# Tuning a nanobody against a winged helix-turn-helix domain

The target is a winged helix-turn-helix domain-containing protein from the Bacillus cereus group, and the sequence used here may be just one domain of it.

Target sequence: RELHVDSDAYKVYVNKVEVPLTTKEFEILQLLLQNEKKVLTRENILEKIWGYEYAGDTRMIDTHMKNIRKKLDIPYIKTVKGIGYKIDE

The binder is a 114-residue nanobody, numbered sequentially along the chain rather than by an antibody scheme.

Starting design: QVQLVESGGGLVQAGGSLRLSCAASGSDSVIEIMGWYRQAPGKQRELVAAIDSAGYTLYADSVKGRFTLSRDNAKNTVYLQMNSLKPEDTAVYYCNVEDYGEYWGQGTQVTVSS

Predicted structure:
């Protein structure tokens, strides 16, 4: 598997090459990995990453996911249309 | 490398208004996410509001309805209009941008007197 996450160092590697993620990008990726095969809604991700004390357009999550996908260029992050995101496989 | 220039902080009476600005330079493209955090003494830094390049916003519940975040993509500049200010809004406000990397301003003091 080409994706390696060092949670202690807040570092991610694809094919042994470090990919720099922002803090929010890393936390979202880690959340998805901790819930592999489970669909996390945009609302779930927003609440887990920013907390319950925030309101706004959950499509902000889509912007973060676009950036994560572009940086990692891996096939494991799946969109579940109308619901949210998961890591599968 | 992105550089941030913040302005607009100061001292204001409760119920008053301030407008913060943050201009980002050093990027050839529109910055994906811009926003403001604040930190009061003895407290952790918290997100106040964020806005993406499409204009979608996220606000702390404590400021929603009083603060309005907007941006000018051509100038890579974000504005925070703060109305109906309360003493609990007193904090250092930090501009934050997320492009390929993450960048922070130096901070600007906002003080709201009762």
């Amino acid at each position: 598997r080409e994706l390696h996450v060092d949670s202690d160092a807040y570092k991610v590697y694809v094919n042994k090459v470090e990919v720099p993620l922002t803090t929010k990008e890393f936390e979202i990726l880690q959340l998805l990995l901790q819930n592999e095969k489970k669909v996390l809604t945009r609302e779930n991700i927003l609440e887990k990453i920013w907390g319950y004390e925030y309101a706004g357009d959950t499509r902000m999550i889509d912007t973060h996911m676009k950036n994560i996908r572009k940086k990692l260029d891996i096939p494991y992050i799946k969109t579940v249309k109308g619901i949210g995101y998961k890591i599968d496989e | 490398q992105v550089q941030l220039v913040e302005s607009g902080g100061g001292l204001v009476q409760a119920g008053g208004s301030l407008r913060l600005s943050c201009a980002a330079s050093g990027s050839d493209s529109v910055i994906e996410i811009m926003g403001w955090y604040r930190q009061a003494p003895g407290k952790q830094r918290e997100l106040v509001a964020a806005i993406d390049s499409a204009g979608y916003t996220l606000y702390a519940d404590s400021v929603k309805g009083r603060f309005t975040l907007s941006r000018d993509n051509a100038k890579n500049t974000v504005y925070l209009q703060m109305n109906s200010l309360k003493p609990e809004d007193t904090a250092v406000y930090y501009c934050n941008v997320e492009d390929y990397g993450e960048y922070w301003g130096q901070g600007t003091q906002v003080t709201v007197s009762s």

The site on the target includes a helical face carrying M60, T63 and H64, a short strand from Y54 to G56 beside L46 and W50, and a loop from P20 to T22 near K71. The nanobody meets these with CDR1, CDR2 and CDR3 respectively, helped by some framework residues.

Every structure and binding outcome here is a computed prediction, not a measurement. A script chooses the substitutions, all in the binder, and each mutant is built on and compared with the best design so far.

## G101T

Does G101T strengthen binding to the target? No, predicted binding stays about the same. In CDR3, G101 only grazes the target's T22. Threonine also brushes P20, but such light contact seems to add little. The starting design stays.

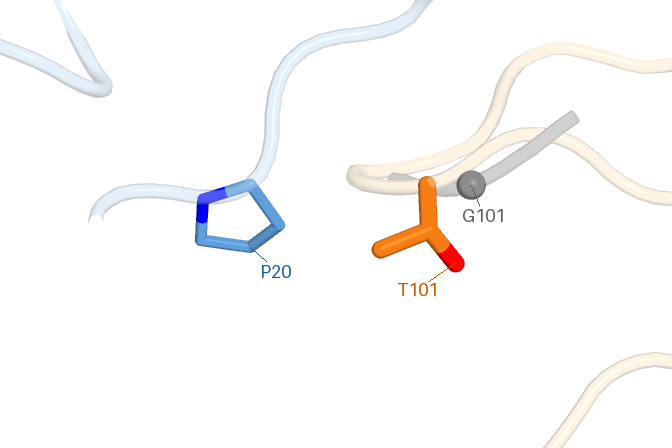
G101T beside the target's P20, with the old side chain in gray, the new one in orange and target residues in blue. The close-ups each come from a single predicted structure, whose polar contacts are dashed; only those that persist from model to model count as bonds in the text.

## Y56A

What does Y56A do to affinity? Predicted affinity increases. The CDR2 tyrosine rests against the target's D57 and R59 and hydrogen-bonds to R59. Alanine gives up that bond but still touches both residues. The contacts don't explain the gain, though the ring may cost more to accommodate than its bond repays. Y56A is carried forward.

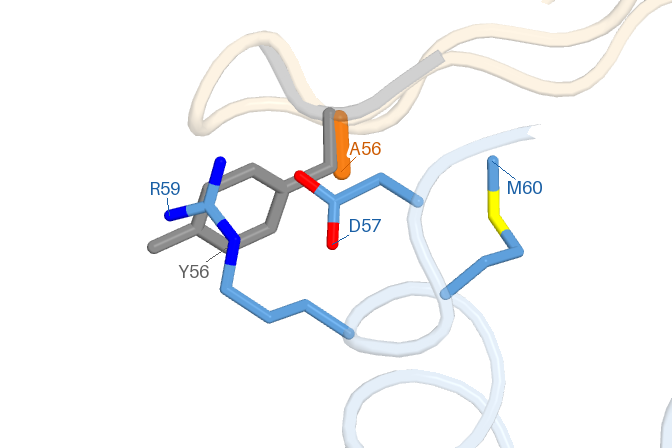
Y56A with the target's D57, R59 and M60.

## D52N

Does the binder attach better after D52N? No, it is predicted to attach less well. Both aspartate and asparagine at this CDR2 position touch the target's M60 and T63 and hydrogen-bond to T63. With the contacts unchanged, the lost negative charge is a plausible cause, especially with the target's R59 nearby. D52 stays.

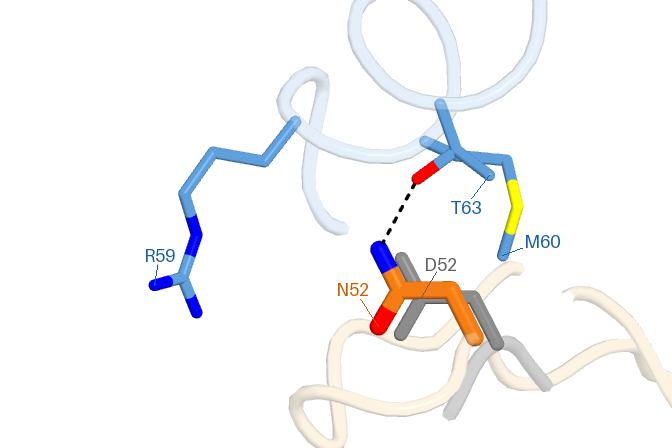
D52N with the target's R59, M60 and T63.

## L58A

Does L58A make the binder less sticky? Yes, far less sticky by prediction. L58 in CDR2 nestles among the target's L46, W50, Y54 and A55, and with alanine the complex can no longer be modelled reliably. A methyl group is probably too small to cover this hydrophobic patch. The leucine is kept.

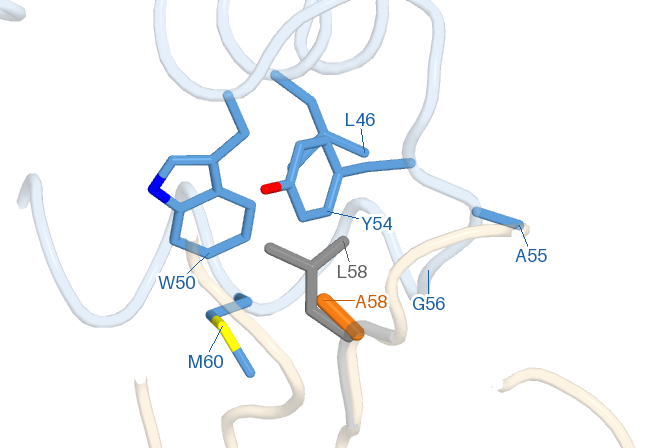
L58A with the target's L46, W50, Y54, A55, G56 and M60.

## E98N

Does E98N tighten or loosen the modelled complex? It loosens it. E98 in CDR3 lies against the target's T22 and hydrogen-bonds to it, though it also sits near the like-charged E25. Asparagine removes that charge but hardly reaches T22. The binder's Y100 also loses its contact with P20 and its backbone bond to K71, and A56 slips off R59. Glutamate's reach seems worth the repulsion, and E98 stays.

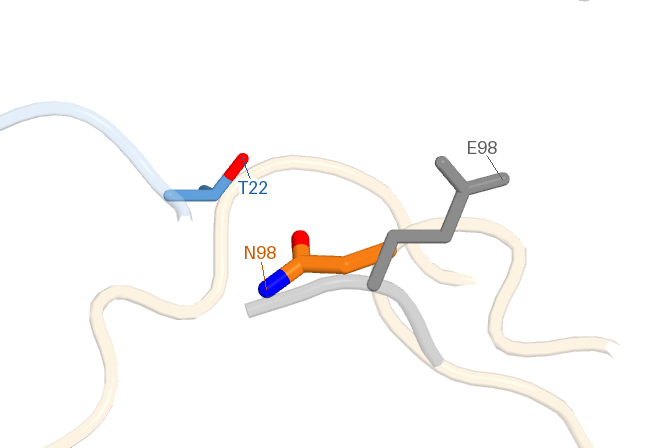
E98N near the target's T22, with the old binder laid onto the new pose.

## Y59K

Does Y59K strengthen binding? Yes, predicted binding is stronger. This CDR2 position makes a backbone-to-backbone hydrogen bond with the target's A55 either way. The visible change is next door, where the binder's L58 shifts from the target's Y54 and A55 toward G56 and M60. Lysine makes no new contact itself, so the benefit may be indirect. Y59K joins Y56A in the best design so far.

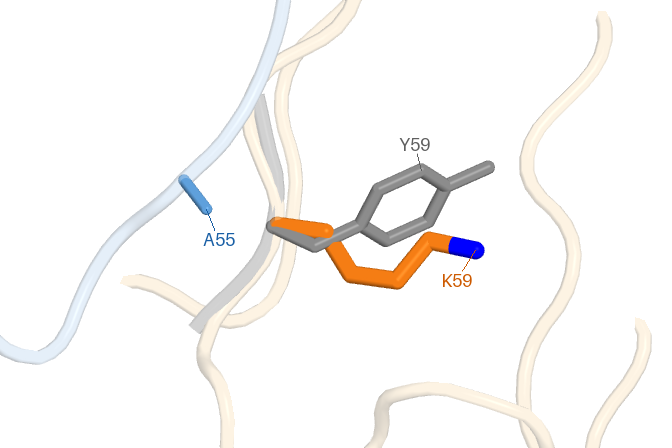
Y59K beside the target's A55.

## I33Y, E98R and G101N

How do I33Y, E98R and G101N together affect affinity? Predicted affinity drops sharply. Beforehand, I33 in CDR1 sits against the target's M60, T63 and H64, E98 hydrogen-bonds to T22 and now H64 too, and G101 skims T22. The mutant yields no dependable model of the complex. It adds bulk and reverses a charge at once, so no single substitution can be blamed. None is kept.

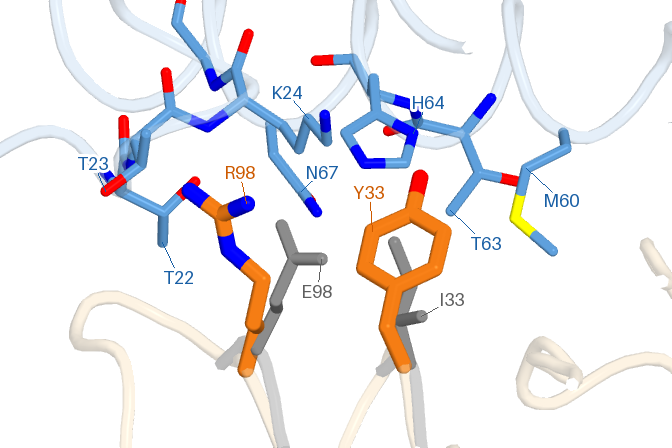
I33Y and E98R laid onto the earlier design's pose, with the target's T22 to E25, M60, T63, H64 and N67.

## A50R

Does the binder attach better with A50R? No, it is predicted to attach far less well. A50 in CDR2 makes only glancing contact with the target's M60, and arginine leaves the binding arrangement uncertain. A long, charged side chain probably fits poorly beside the target's hydrophobic W50 and M60. Alanine stays.

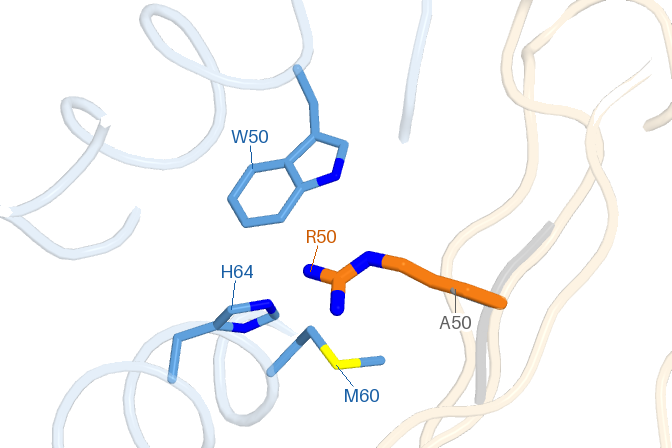
A50R laid onto the earlier design's pose, with the target's W50, M60 and H64.

## A50L

Is the binder less sticky with A50L? No, it is predicted to be about equally sticky. Leucine reaches the target's W50, and the binder's D99 gains a backbone hydrogen bond to K71. Meanwhile L58 swings back from G56 and M60 to Y54 and A55. There is apparently room for a moderate nonpolar group, but no net reward, so A50 remains.

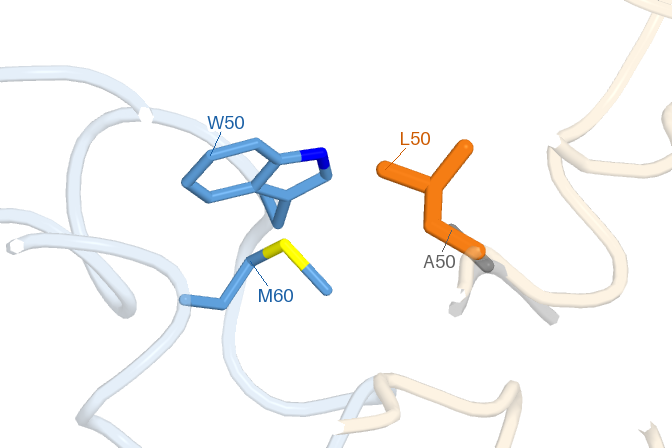
A50L with the target's W50 and M60.

## K59F

Does K59F tighten or loosen the modelled complex? Neither, to any clear degree. Phenylalanine keeps the backbone bond to the target's A55. Since an uncharged ring does about as well as lysine, the earlier gain is unlikely to come from positive charge. Both lack tyrosine's hydroxyl, but the contacts don't show why that would help. K59 is retained.

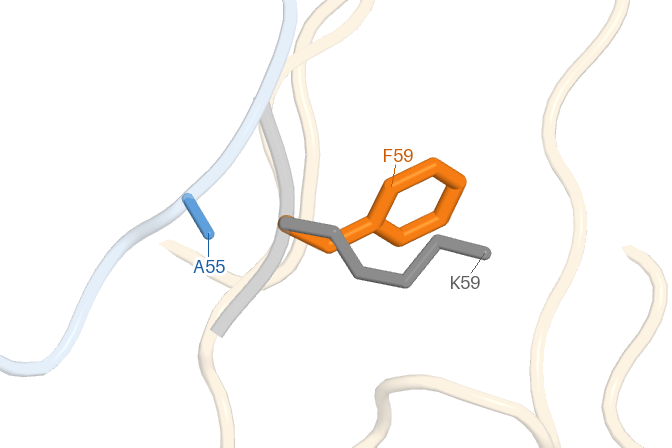
K59F beside the target's A55.

## Y100W

Does Y100W strengthen binding? No, predicted binding is about the same. Y100 in CDR3 lies against the target's P20 and K71, with a backbone hydrogen bond to K71. Tryptophan keeps the K71 interactions but no longer rests on P20, while the binder's D99 picks up a backbone bond to K71. A larger ring seems to offer no advantage, and it is not adopted.

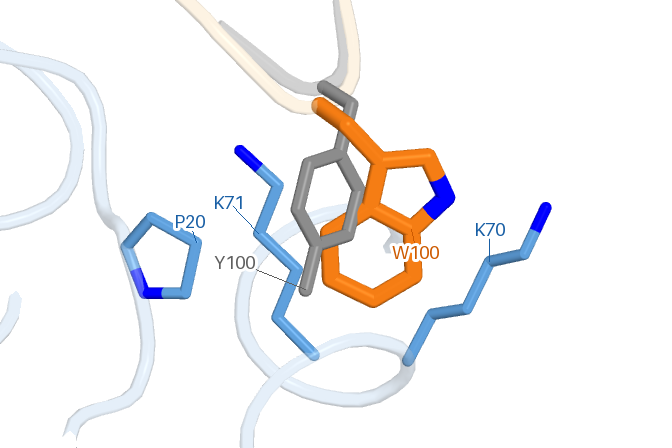
Y100W with the target's P20, K70 and K71.

## I33L, E98Q and Y100L

What is the effect of I33L, E98Q and Y100L on affinity? Predicted affinity decreases. L33 keeps the target's M60 and T63 but loses H64. Q98 only brushes T22 and E25, without glutamate's hydrogen bonds, and L100 leaves P20 and K71 for K70. The binder's E102 also loses its bonds to T23. CDR3 appears to lose much of its grip, though the blame can't be divided. All three substitutions are dropped.

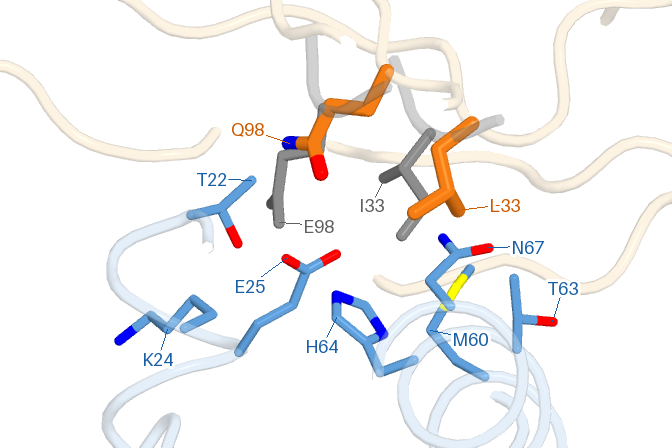
I33L and E98Q with the target's T22, K24, E25, M60, T63, H64 and N67.

## Y100V, G101T and E102D

Does the binder attach better after Y100V, G101T and E102D? Yes, it is predicted to attach better. V100 keeps the contact with the target's P20 and the backbone bond to K71, while T101 skims P20, L21 and T22. Like the glutamate before it, D102 touches T22 and hydrogen-bonds to the side chain and backbone of T23. The binder's E98 now also leans on H64, and D99 gains a backbone bond to K71.

Shorter side chains at 100 and 102 may let CDR3 settle more snugly. Still, G101T alone made little difference on the starting design, and the other two are not tested singly, so the credit belongs to the set. All three are carried forward.

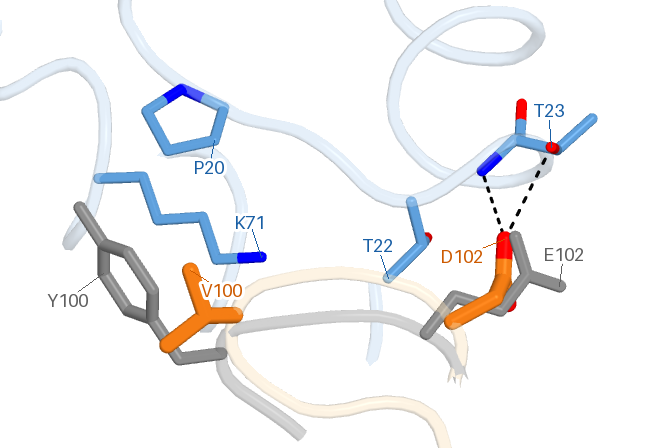
Y100V and E102D with the target's P20, T22, T23 and K71.

## I33L

Does I33L alone make the binder less sticky? Yes, the prediction is much less sticky. Leucine touches the same target residues as isoleucine, M60, T63 and H64, while the binder's L58 moves off G56 toward Y54 and A55. These contacts don't account for so large a loss. Leucine branches farther from the backbone and may fit this helical face less well. I33 stays.

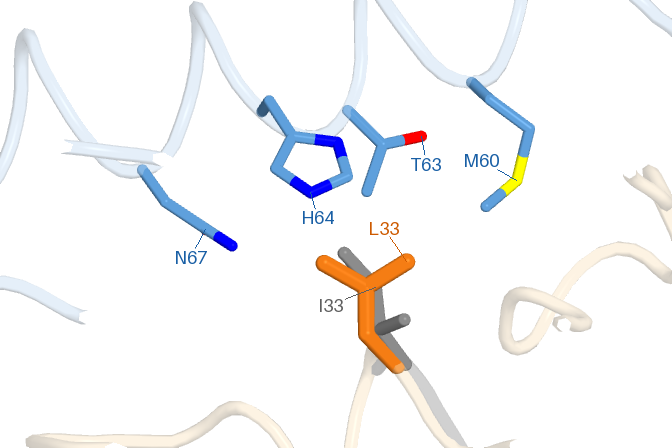
I33L with the target's M60, T63, H64 and N67.

## A56Y

Does A56Y tighten or loosen the modelled complex? It loosens it. Tyrosine touches the target's D57 and R59, as alanine does, and restores the hydrogen bond to R59. Alanine has now come out ahead in two backgrounds, a reminder that an extra hydrogen bond need not mean a better design. A56 is kept.

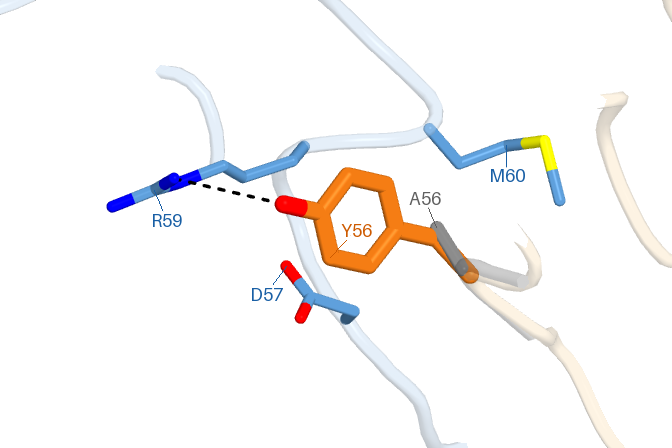
A56Y with the target's D57, R59 and M60.

## I33Y

Does I33Y alone strengthen binding? No, predicted binding stays about the same. Tyrosine keeps the target's H64 but trades M60 and T63 for T22 and E25, and hydrogen-bonds to E25 and N67. The binder's E98 gains a bond to the backbone of K24 and is no longer close to E25, while E32 loses its salt bridge with K66. Gains and losses seem to cancel, so bulk at 33 is not harmful in itself. I33 remains.

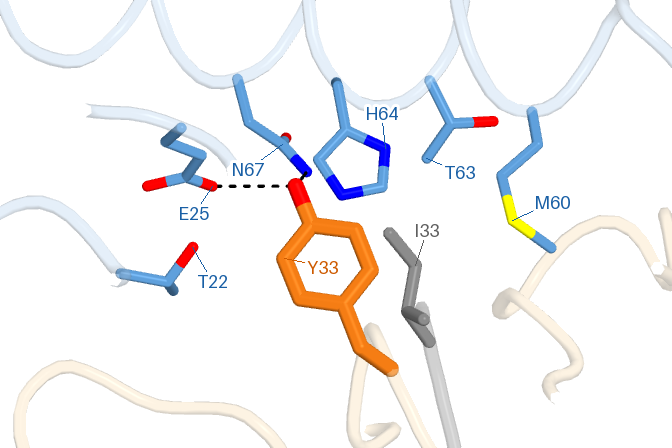
I33Y with the target's T22, E25, M60, T63, H64 and N67.

## The best design overall

The best design carries Y56A, Y59K, Y100V, G101T and E102D. It is predicted to bind far better than the starting design, with a confidently modelled interface.

Final design: QVQLVESGGGLVQAGGSLRLSCAASGSDSVIEIMGWYRQAPGKQRELVAAIDSAGATLKADSVKGRFTLSRDNAKNTVYLQMNSLKPEDTAVYYCNVEDVTDYWGQGTQVTVSS

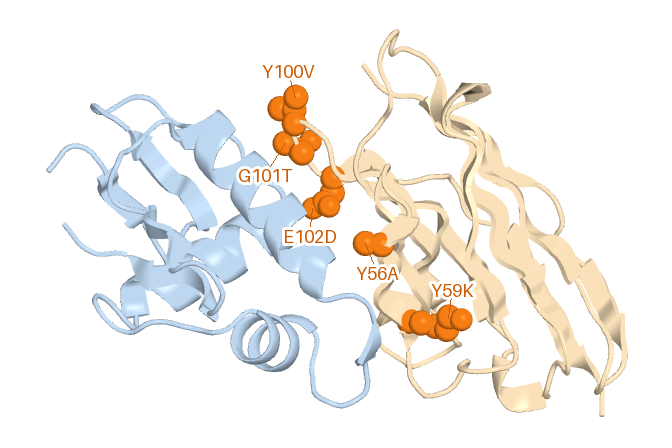
The whole final complex, with the target in pale blue, the binder in pale orange and side chains that differ from the start as orange spheres.

## What this target wants from a binder

The predictions favor a hydrophobic center, with the binder's L58 against the target's L46 and W50, and I33 against M60, T63 and H64. Tyrosine is a workable alternative at 33. Around this center they favor acidic side chains: D52 bonding to T63, and E98 reaching T22 and H64. The binder's E32 also forms a salt bridge with K66, though it is never varied.

Backbone hydrogen bonds tie the binder's T57, K59 and D61 to the target's D57, A55 and E53. Along this edge, alanine is preferred to tyrosine at 56, and either lysine or phenylalanine serves at 59. In CDR3, the favored combination is V100, T101 and D102, which keeps the backbone bond to K71 and the bonds to T23.

The predictions argue against shrinking L58 to alanine, placing arginine at 50, swapping I33 for leucine, or replacing D52 or E98 with asparagine. Even a substitution that looks conservative and keeps its contacts can weaken the modelled complex.